The surface covered by the binder lay mainly along one helix of the head-tail connector protein from Limosilactobacillus, a stretch of leucine, methionine, isoleucine and threonine side chains interspersed with charged and polar ones. The binder was a 92-residue minibinder that laid its first and fourth helices against this stretch. Nothing was measured: the structures were computed, and every statement about binding was inferred from them.

Target sequence: MADEQQISTEDMLDYLNLDETPENKAVVDVTLKASQSWLQSAINENLSASVLNADDDYITAVKALASAMFYDRTLANGVPLGVKMLITILQGRYDKWPNNQNIKDSDTKPTNSKM

Starting binder sequence: SEEEEEEEEERRRRRRRFNKNLVLDILEDLENDPEFQEALQERVIRRLFRRLKSYRKKSFEDFDDEDFSKVSKIIKALYKAFMEFLRRRRAQ

Computed backbone of the complex, before any changes:
């Protein structure tokens, strides 16, 4: 099983071009956690963090959503289009996951039989 | 029990409705995005968008898991093509 790739608060600060002050770290940390929780629920609530953190599309969606939430805390302008599209992509990828995964389908199929 | 089976079936029905509504939201956003409207100059993007729009007419009852699987693939291709268009446009 591959090591989890996890977005750090420092990585997110770099992405947002923000100084690493305690204030920015605190806000970004909360925003990042909220974005991850919301996306997991929207994609497939049964997925583990390790599966999601290995998926580059999920990581992209987290960064984009956290950025939107950082500048628009209530998402008054809605969820970004790119995030909506990535959610749909990820929902299709993980449909019926992980109905039989407790034994480490650790060789998760890397191949998509479409596209 | 029968109550558990009906509750699960209702949960699946809500999930399909949520998925259909997400696709409709995406279509509306794309139609209102000026950069995407410009991207429709590219034949590949225009064809993918037409295919996606064809699902707008399906009722929620007719929008099944296979339809969603196909839509997910179309959106994946459209996402990649649109992101590439944006990269080329901004490189100018």
């Amino acid at each position: 099983m591959a090591d989890e790739q996890q977005i750090s608060t420092e990585d997110m600060l770099d992405y947002l071009n923000l100084d690493e002050t305690p204030e920015n770290k605190a806000v970004v940390d909360v925003t990042l956690k909220a974005s991850q929780s919301w996306l997991q629920s929207a994609i497939n609530e049964n997925l583990s963090a390790s599966v999601l953190n290995a998926d580059d599309d999920y990581i992209t969606a987290v960064k984009a959503l956290a950025s939107a939430m950082f500048y628009d805390r209530t998402l008054a302008n809605g969820v970004p289009l790119g995030v909506k599209m990535l959610i749909t992509i990820l929902q299709g990828r993980y449909d019926k996951w992980p109905n039989n995964q407790n034994i480490k389908d650790s060789d998760t199929k890397p191949t998509n039989s479409k596209m | 029990s029968e109550e558990e089976e009906e509750e699960e079936e209702e949960r699946r029905r809500r999930r399909r409705r949520f998925n259909k509504n997400l696709v409709l939201d995406i279509l509306e956003d794309l139609e209102n995005d000026p950069e995407f409207q410009e991207a429709l100059q590219e034949r590949v993007i225009r064809r993918l968008f037409r295919r996606l729009k064809s699902y707008r007419k399906k009722s929620f009852e007719d929008f099944d898991d296979e339809d969603f699987s196909k839509v997910s693939k179309i959106i994946k291709a459209l996402y990649k093509a649109f992101m590439e268009f944006l990269r080329r446009r901004r490189a100018q």

In the starting model, L22, D25, I26, D29 and L30 of the binder's first helix lay against the target between L81 and T88. From the binder's fourth helix, F68, S72, I75, K76, L78 and Y79 covered the target from M85 to Q91. Each design was made from the best so far, the current lead, and compared with it. All changes were in the binder.

L78M was predicted to be neutral. The leucine, in the fourth helix, had packed against target M85, whereas the more flexible methionine only grazed it. Close packing from this position was apparently not essential, and the starting design remained the current lead.

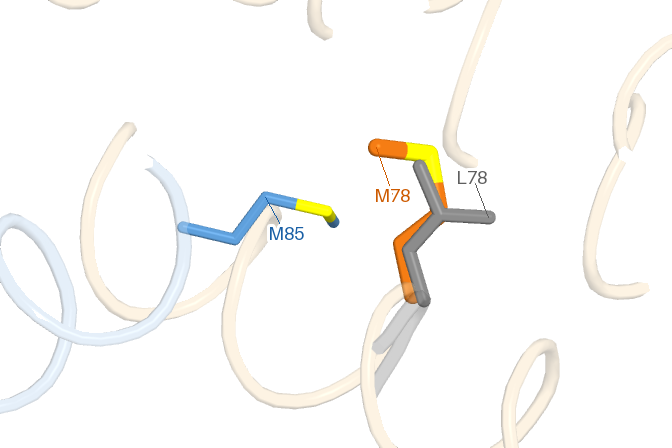
L78M beside target M85, with the old side chain in gray, the new one in orange and the target in blue. Throughout, dashed lines are the polar contacts of just the one model drawn; the text counts only contacts that most of the models share.

L30F+I75L brought a large predicted loss. Binder L30 had rested on target L81, and binder I75 on target M85 and T88, but the new design could not be placed on the target with confidence. Both changes preserved hydrophobic character while altering size or branching, so poor fit was a plausible cause, although the pair did not reveal which was responsible. Neither was kept.

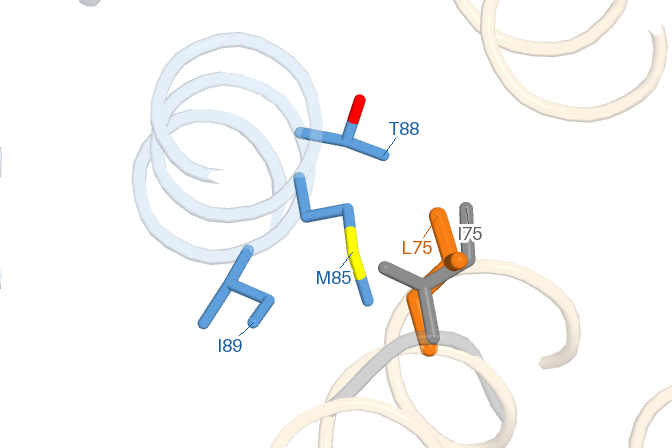
I75L with target M85, T88 and I89.

R15Q made no appreciable difference to predicted binding. The arginine, in the first helix, had donated a hydrogen bond to the backbone of target A42; the shorter glutamine gave this up and merely brushed target Q91. That bond seemed dispensable, and the current lead stood.

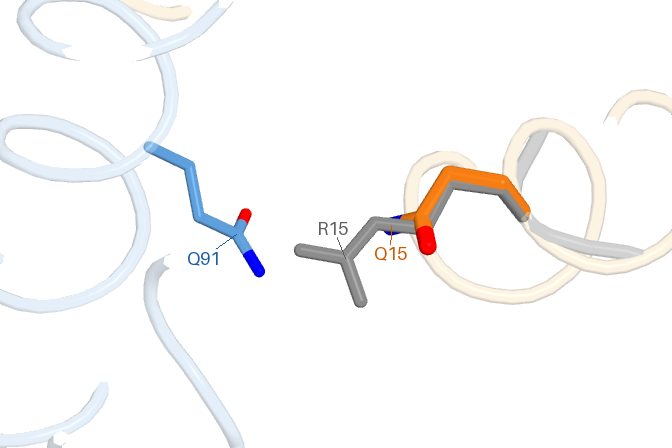
R15Q near target Q91, with the old binder superimposed on the new pose.

Y79W was predicted to be strongly deleterious and was discarded. From the fourth helix, the tyrosine had packed against target M85, L86 and I89. Tryptophan still reached M85 and I89 but met G82 in place of L86. The broader indole ring probably could not settle into the same hydrophobic patch, a reminder that a larger aromatic need not pack better.

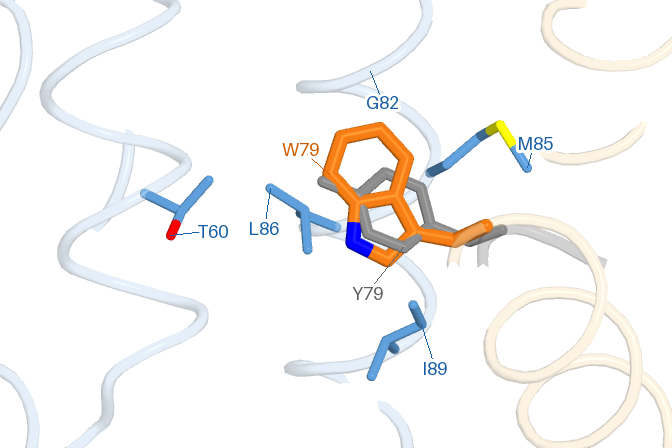
Y79W among target T60, G82, M85, L86 and I89.

For F68I, the prediction was neutral. The phenylalanine had lain across target T88 and Q91, and the smaller isoleucine made no lasting contact. One turn along the fourth helix, binder S72 gained a hydrogen bond to the backbone of target I89, which may have offset the missing ring. The change was not adopted.

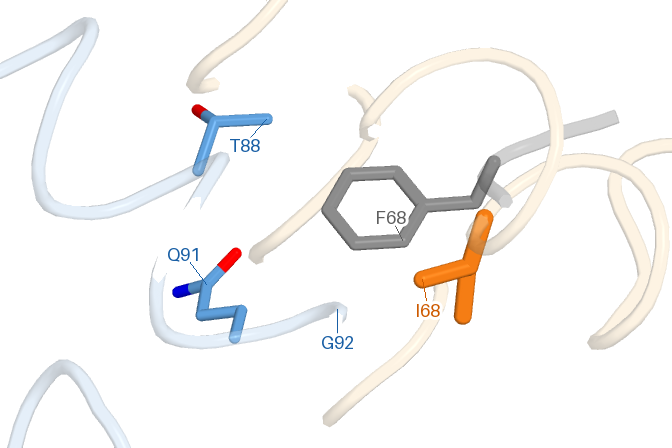
F68I with target T88, Q91 and G92.

E3S+D25E produced a predicted gain. Position 3, near the binder's amino terminus, had no stable contact with the target before or after. At position 25, aspartate had packed against target K84, and glutamate kept that packing while adding a salt bridge. Its extra methylene plausibly brought the carboxylate within reach of the lysine's amino group, though neither change was tested alone. Both were carried forward in a new current lead.

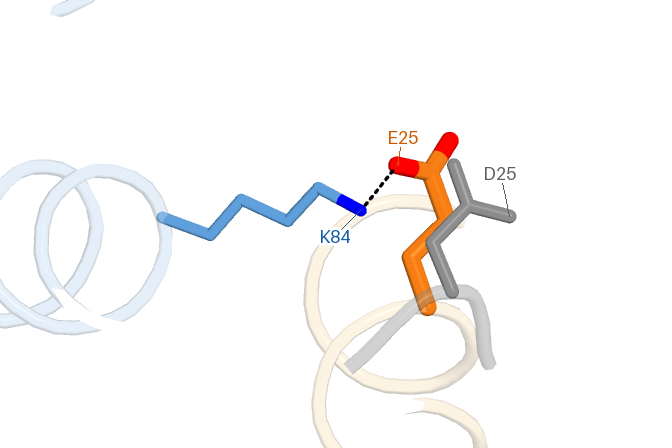
D25E beside target K84.

D33S was predicted to be neutral and was not retained. The aspartate, in a loop after the binder's first helix, had only skimmed target L81, and serine had no regular contact at all. A carboxylate offers little to a leucine side chain, so there was probably little to lose.

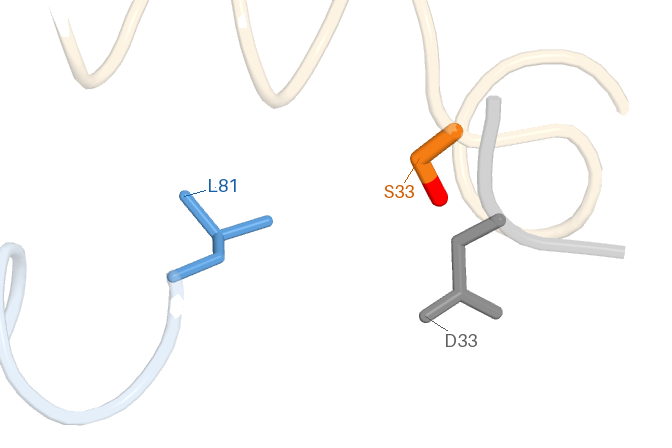
D33S near target L81.

A large predicted loss followed F18Y+I26D, and the pair was rejected. In the current lead, binder F18 packed on target A42 and binder I26 on target K84 and M85; with both replaced, no reliable pose emerged. Aspartate at 26 would put a charge where a hydrocarbon had covered methionine, and burying a charge is costly. The hydroxyl added at 18 might also have interfered, and the two effects could not be separated.

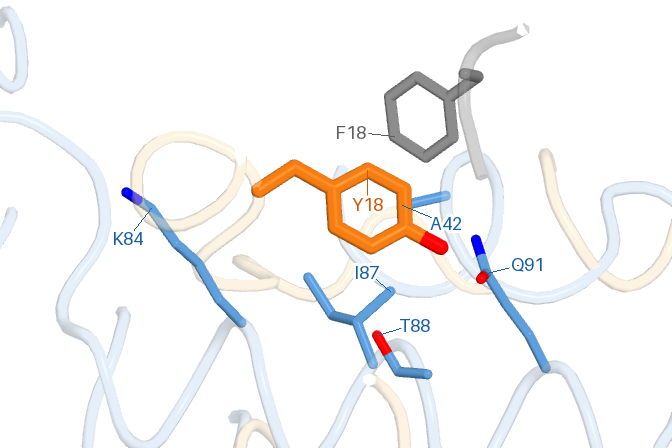
F18Y with target A42, K84, I87, T88 and Q91, the variant superimposed on the earlier design's pose.

E25F+I26V was also predicted to be highly deleterious. The binding mode became uncertain, so the new side chains could not be assigned contacts. Phenylalanine could not replace the salt bridge from binder E25 to target K84, and valine offered less surface than binder I26 had presented to target K84 and M85. Either might have weakened the hold of the first helix, and neither was carried forward.

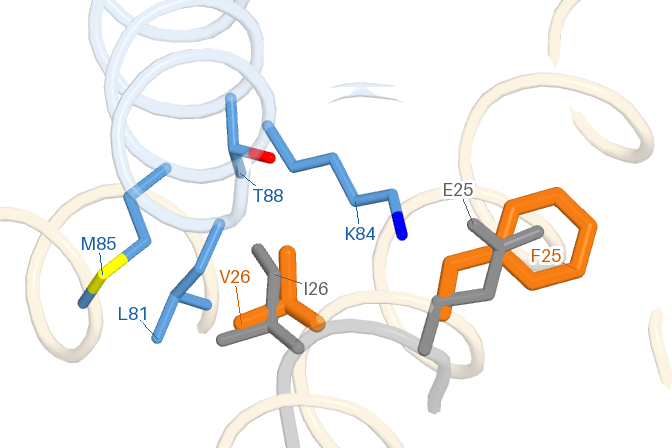
E25F+I26V with target L81, K84, M85 and T88.

E25W, on its own, gave a large predicted loss. Tryptophan packed against target K84 and reached V79 in a target loop, but the salt bridge was gone. The binder also shifted, and its N19 lost a hydrogen bond to target Q91. Since the starting aspartate had managed without that salt bridge, the bulk of the ring probably added to the cost of removing the charge. Glutamate stayed.

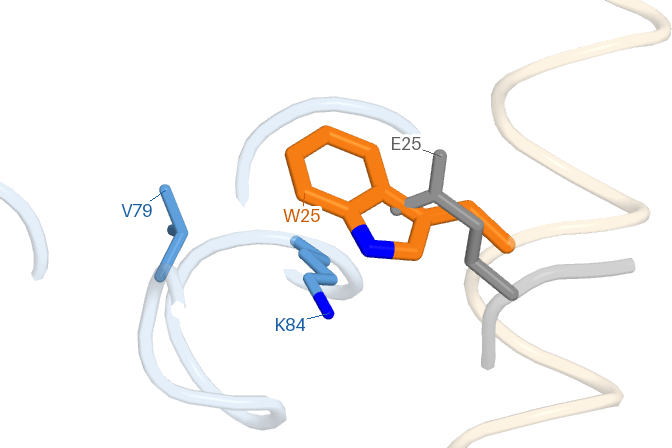
E25W with target V79 and K84.

N19R was predicted to be beneficial. The asparagine, in the first helix, had been hydrogen-bonded to target Q91. Arginine instead formed a salt bridge with D95, in the loop beyond the target helix. Its length and positive charge appeared to suit this acidic edge of the site, and because the change was made alone, the gain could be attributed to it. This design became the current lead.

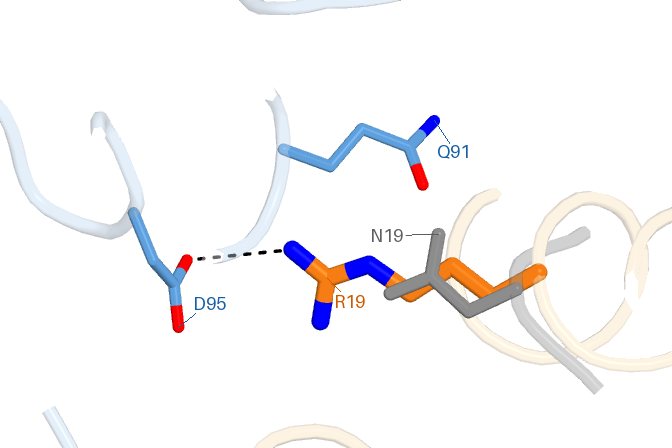
N19R with target Q91 and D95.

L30F+D65N resulted in a predicted loss and was set aside. Binder position 65, in the fourth helix, stayed clear of the target with either side chain. Phenylalanine at 30 kept the leucine's contact with target L81 and extended to M85. Meanwhile binder I26 picked up target L81, and binder L78 lost its packing on target M85. The ring seemed to rearrange the packing without improving it. Both designs containing L30F had fared worse, which cast suspicion on it, but it was never tested alone.

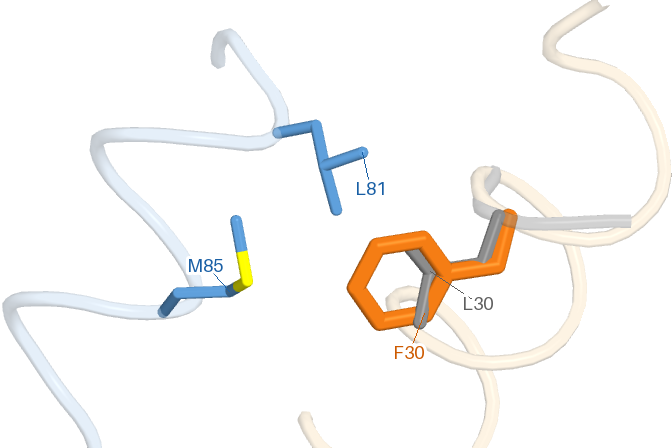
L30F against target L81 and M85.

With I75V, predicted binding was essentially unchanged. Valine packed against target M85, T88 and I89, just as isoleucine did in the current lead. Both side chains branch at the beta carbon, so the shorter one may have preserved the shape that mattered. The leucine tried earlier branches farther out, though its effect had been confounded with L30F. Isoleucine was retained.

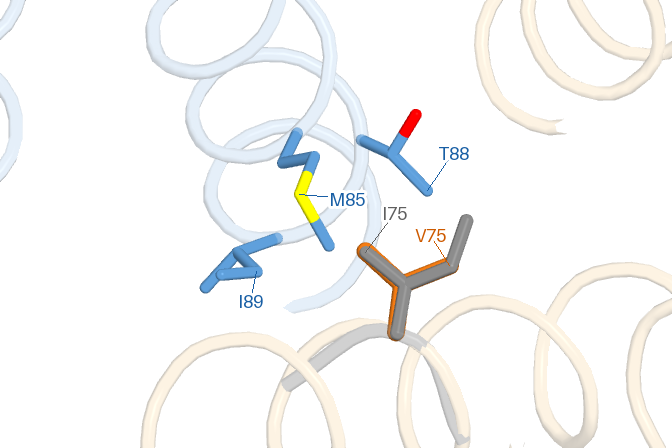
I75V against target M85, T88 and I89.

E8R+D33G was predicted to be neutral, leaving the current lead in place. Binder position 8 did not engage the target with either charge, and glycine at 33 removed only a glancing contact with target L81. Together with D33S, this suggested that the loop aspartate contributed little.

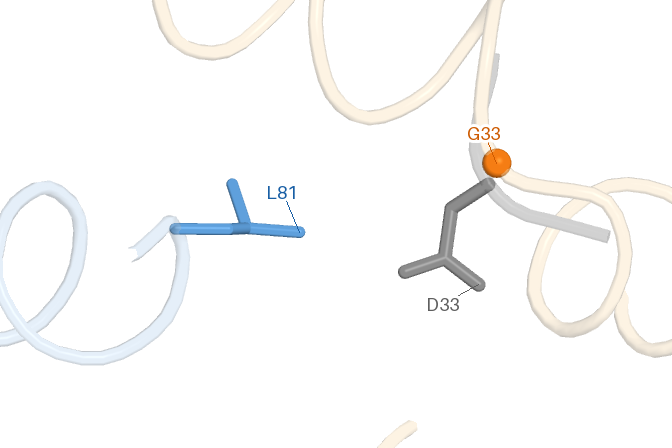
D33G near target L81.

E5N brought neither a predicted gain nor a loss, and was not kept. Near the start of the binder's first helix, neither glutamate nor asparagine made a persistent contact, so removing the charge had no evident bearing on the interface.

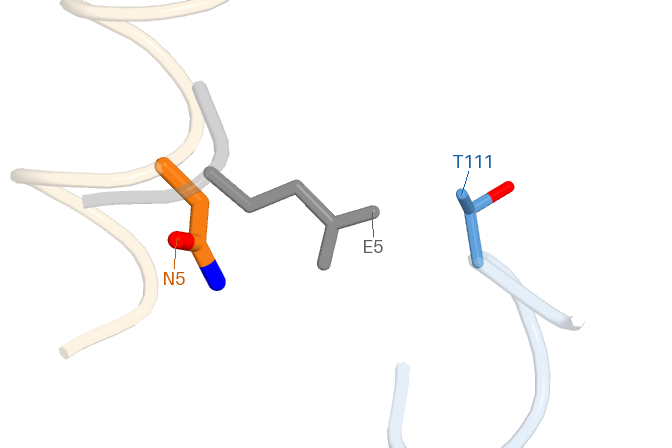
E5N with target T111.

The prediction for R15Q+D65H was neutral. Binder R15 no longer had a steady partner in the current lead, and glutamine there only grazed target D95. Histidine at binder position 65 made a hydrogen bond to target D95 and packed against D95 and K96, where aspartate had made no lasting contact. The contacts did not explain why these additions brought no benefit, and the pair was not adopted.

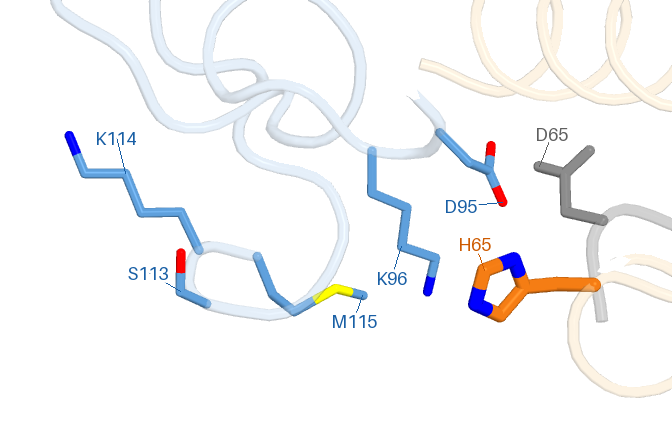
D65H with target D95, K96, S113, K114 and M115.

D29F led to a large predicted loss. The aspartate, in the first helix, had both packed on target L81 and formed a salt bridge with target K84. Phenylalanine kept only the L81 contact, and binder E25 also lost its packing against the lysine. New packing of binder F18 on target Q91 and binder L22 on target T88 did not compensate. As at position 25, an acid seemed to suit the neighborhood of K84 much better than a ring, and aspartate stayed.

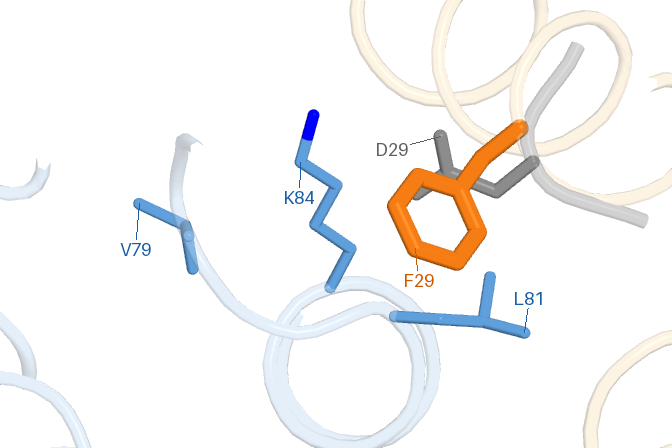
D29F with target V79, L81 and K84.

S69A was predicted to be neutral and was not carried forward. Although it lay in the fourth helix, binder position 69 made no steady contact as serine or alanine, so the hydroxyl apparently had no role at the interface.

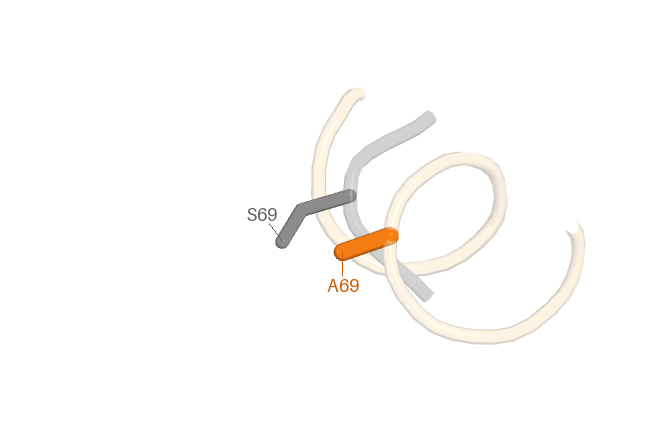
S69A, with no target residue close enough to be drawn.

The best design overall carried E3S+N19R+D25E. It represented a predicted gain over the starting binder, and its interface was modelled with confidence.

Final binder sequence: SESEEEEEEERRRRRRRFRKNLVLEILEDLENDPEFQEALQERVIRRLFRRLKSYRKKSFEDFDDEDFSKVSKIIKALYKAFMEFLRRRRAQ

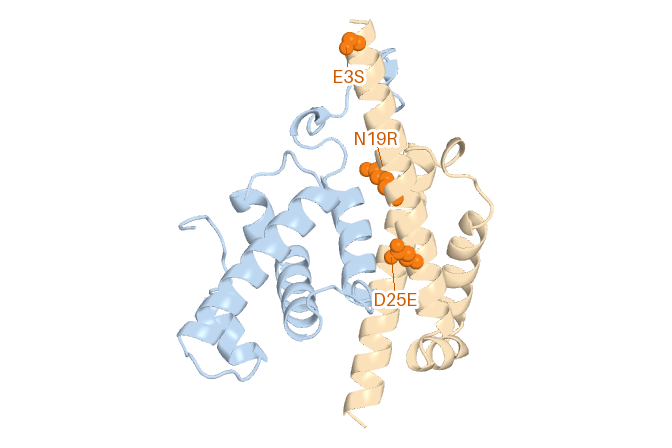
The final complex, with the target in pale blue, the binder in pale orange and the side chains that differ from the start as orange spheres.

The predictions favored a closely fitted hydrophobic center with complementary charges around it. In the best design, binder L22, I26 and L30 covered target L81, K84, M85 and I87, while binder I75, L78 and Y79 covered target M85, L86, T88 and I89. Aliphatic side chains of moderate size suited this center, with isoleucine or valine at 75, leucine or methionine at 78, and tyrosine preferred to tryptophan at 79. Binder S72 added a hydrogen bond to the backbone of target T88, and the neighboring ring of binder F68 was replaceable by isoleucine.

Around that center, the models favored acids facing target K84, namely glutamate at binder position 25 and aspartate at 29, and arginine at 19 to reach target D95. Binder D64 also paired with target K114, and binder K76 packed on target I89 while lying near the like charge of target R93, but neither position was varied. Changes at binder positions 5, 8, 15, 33 and 69 made little predicted difference. The clearest things to avoid were aromatic rings in place of the acids beside target K84 and tryptophan at binder position 79. Phenylalanine at binder position 30 and aspartate or valine at 26 were also suspect, although that evidence came only from paired changes.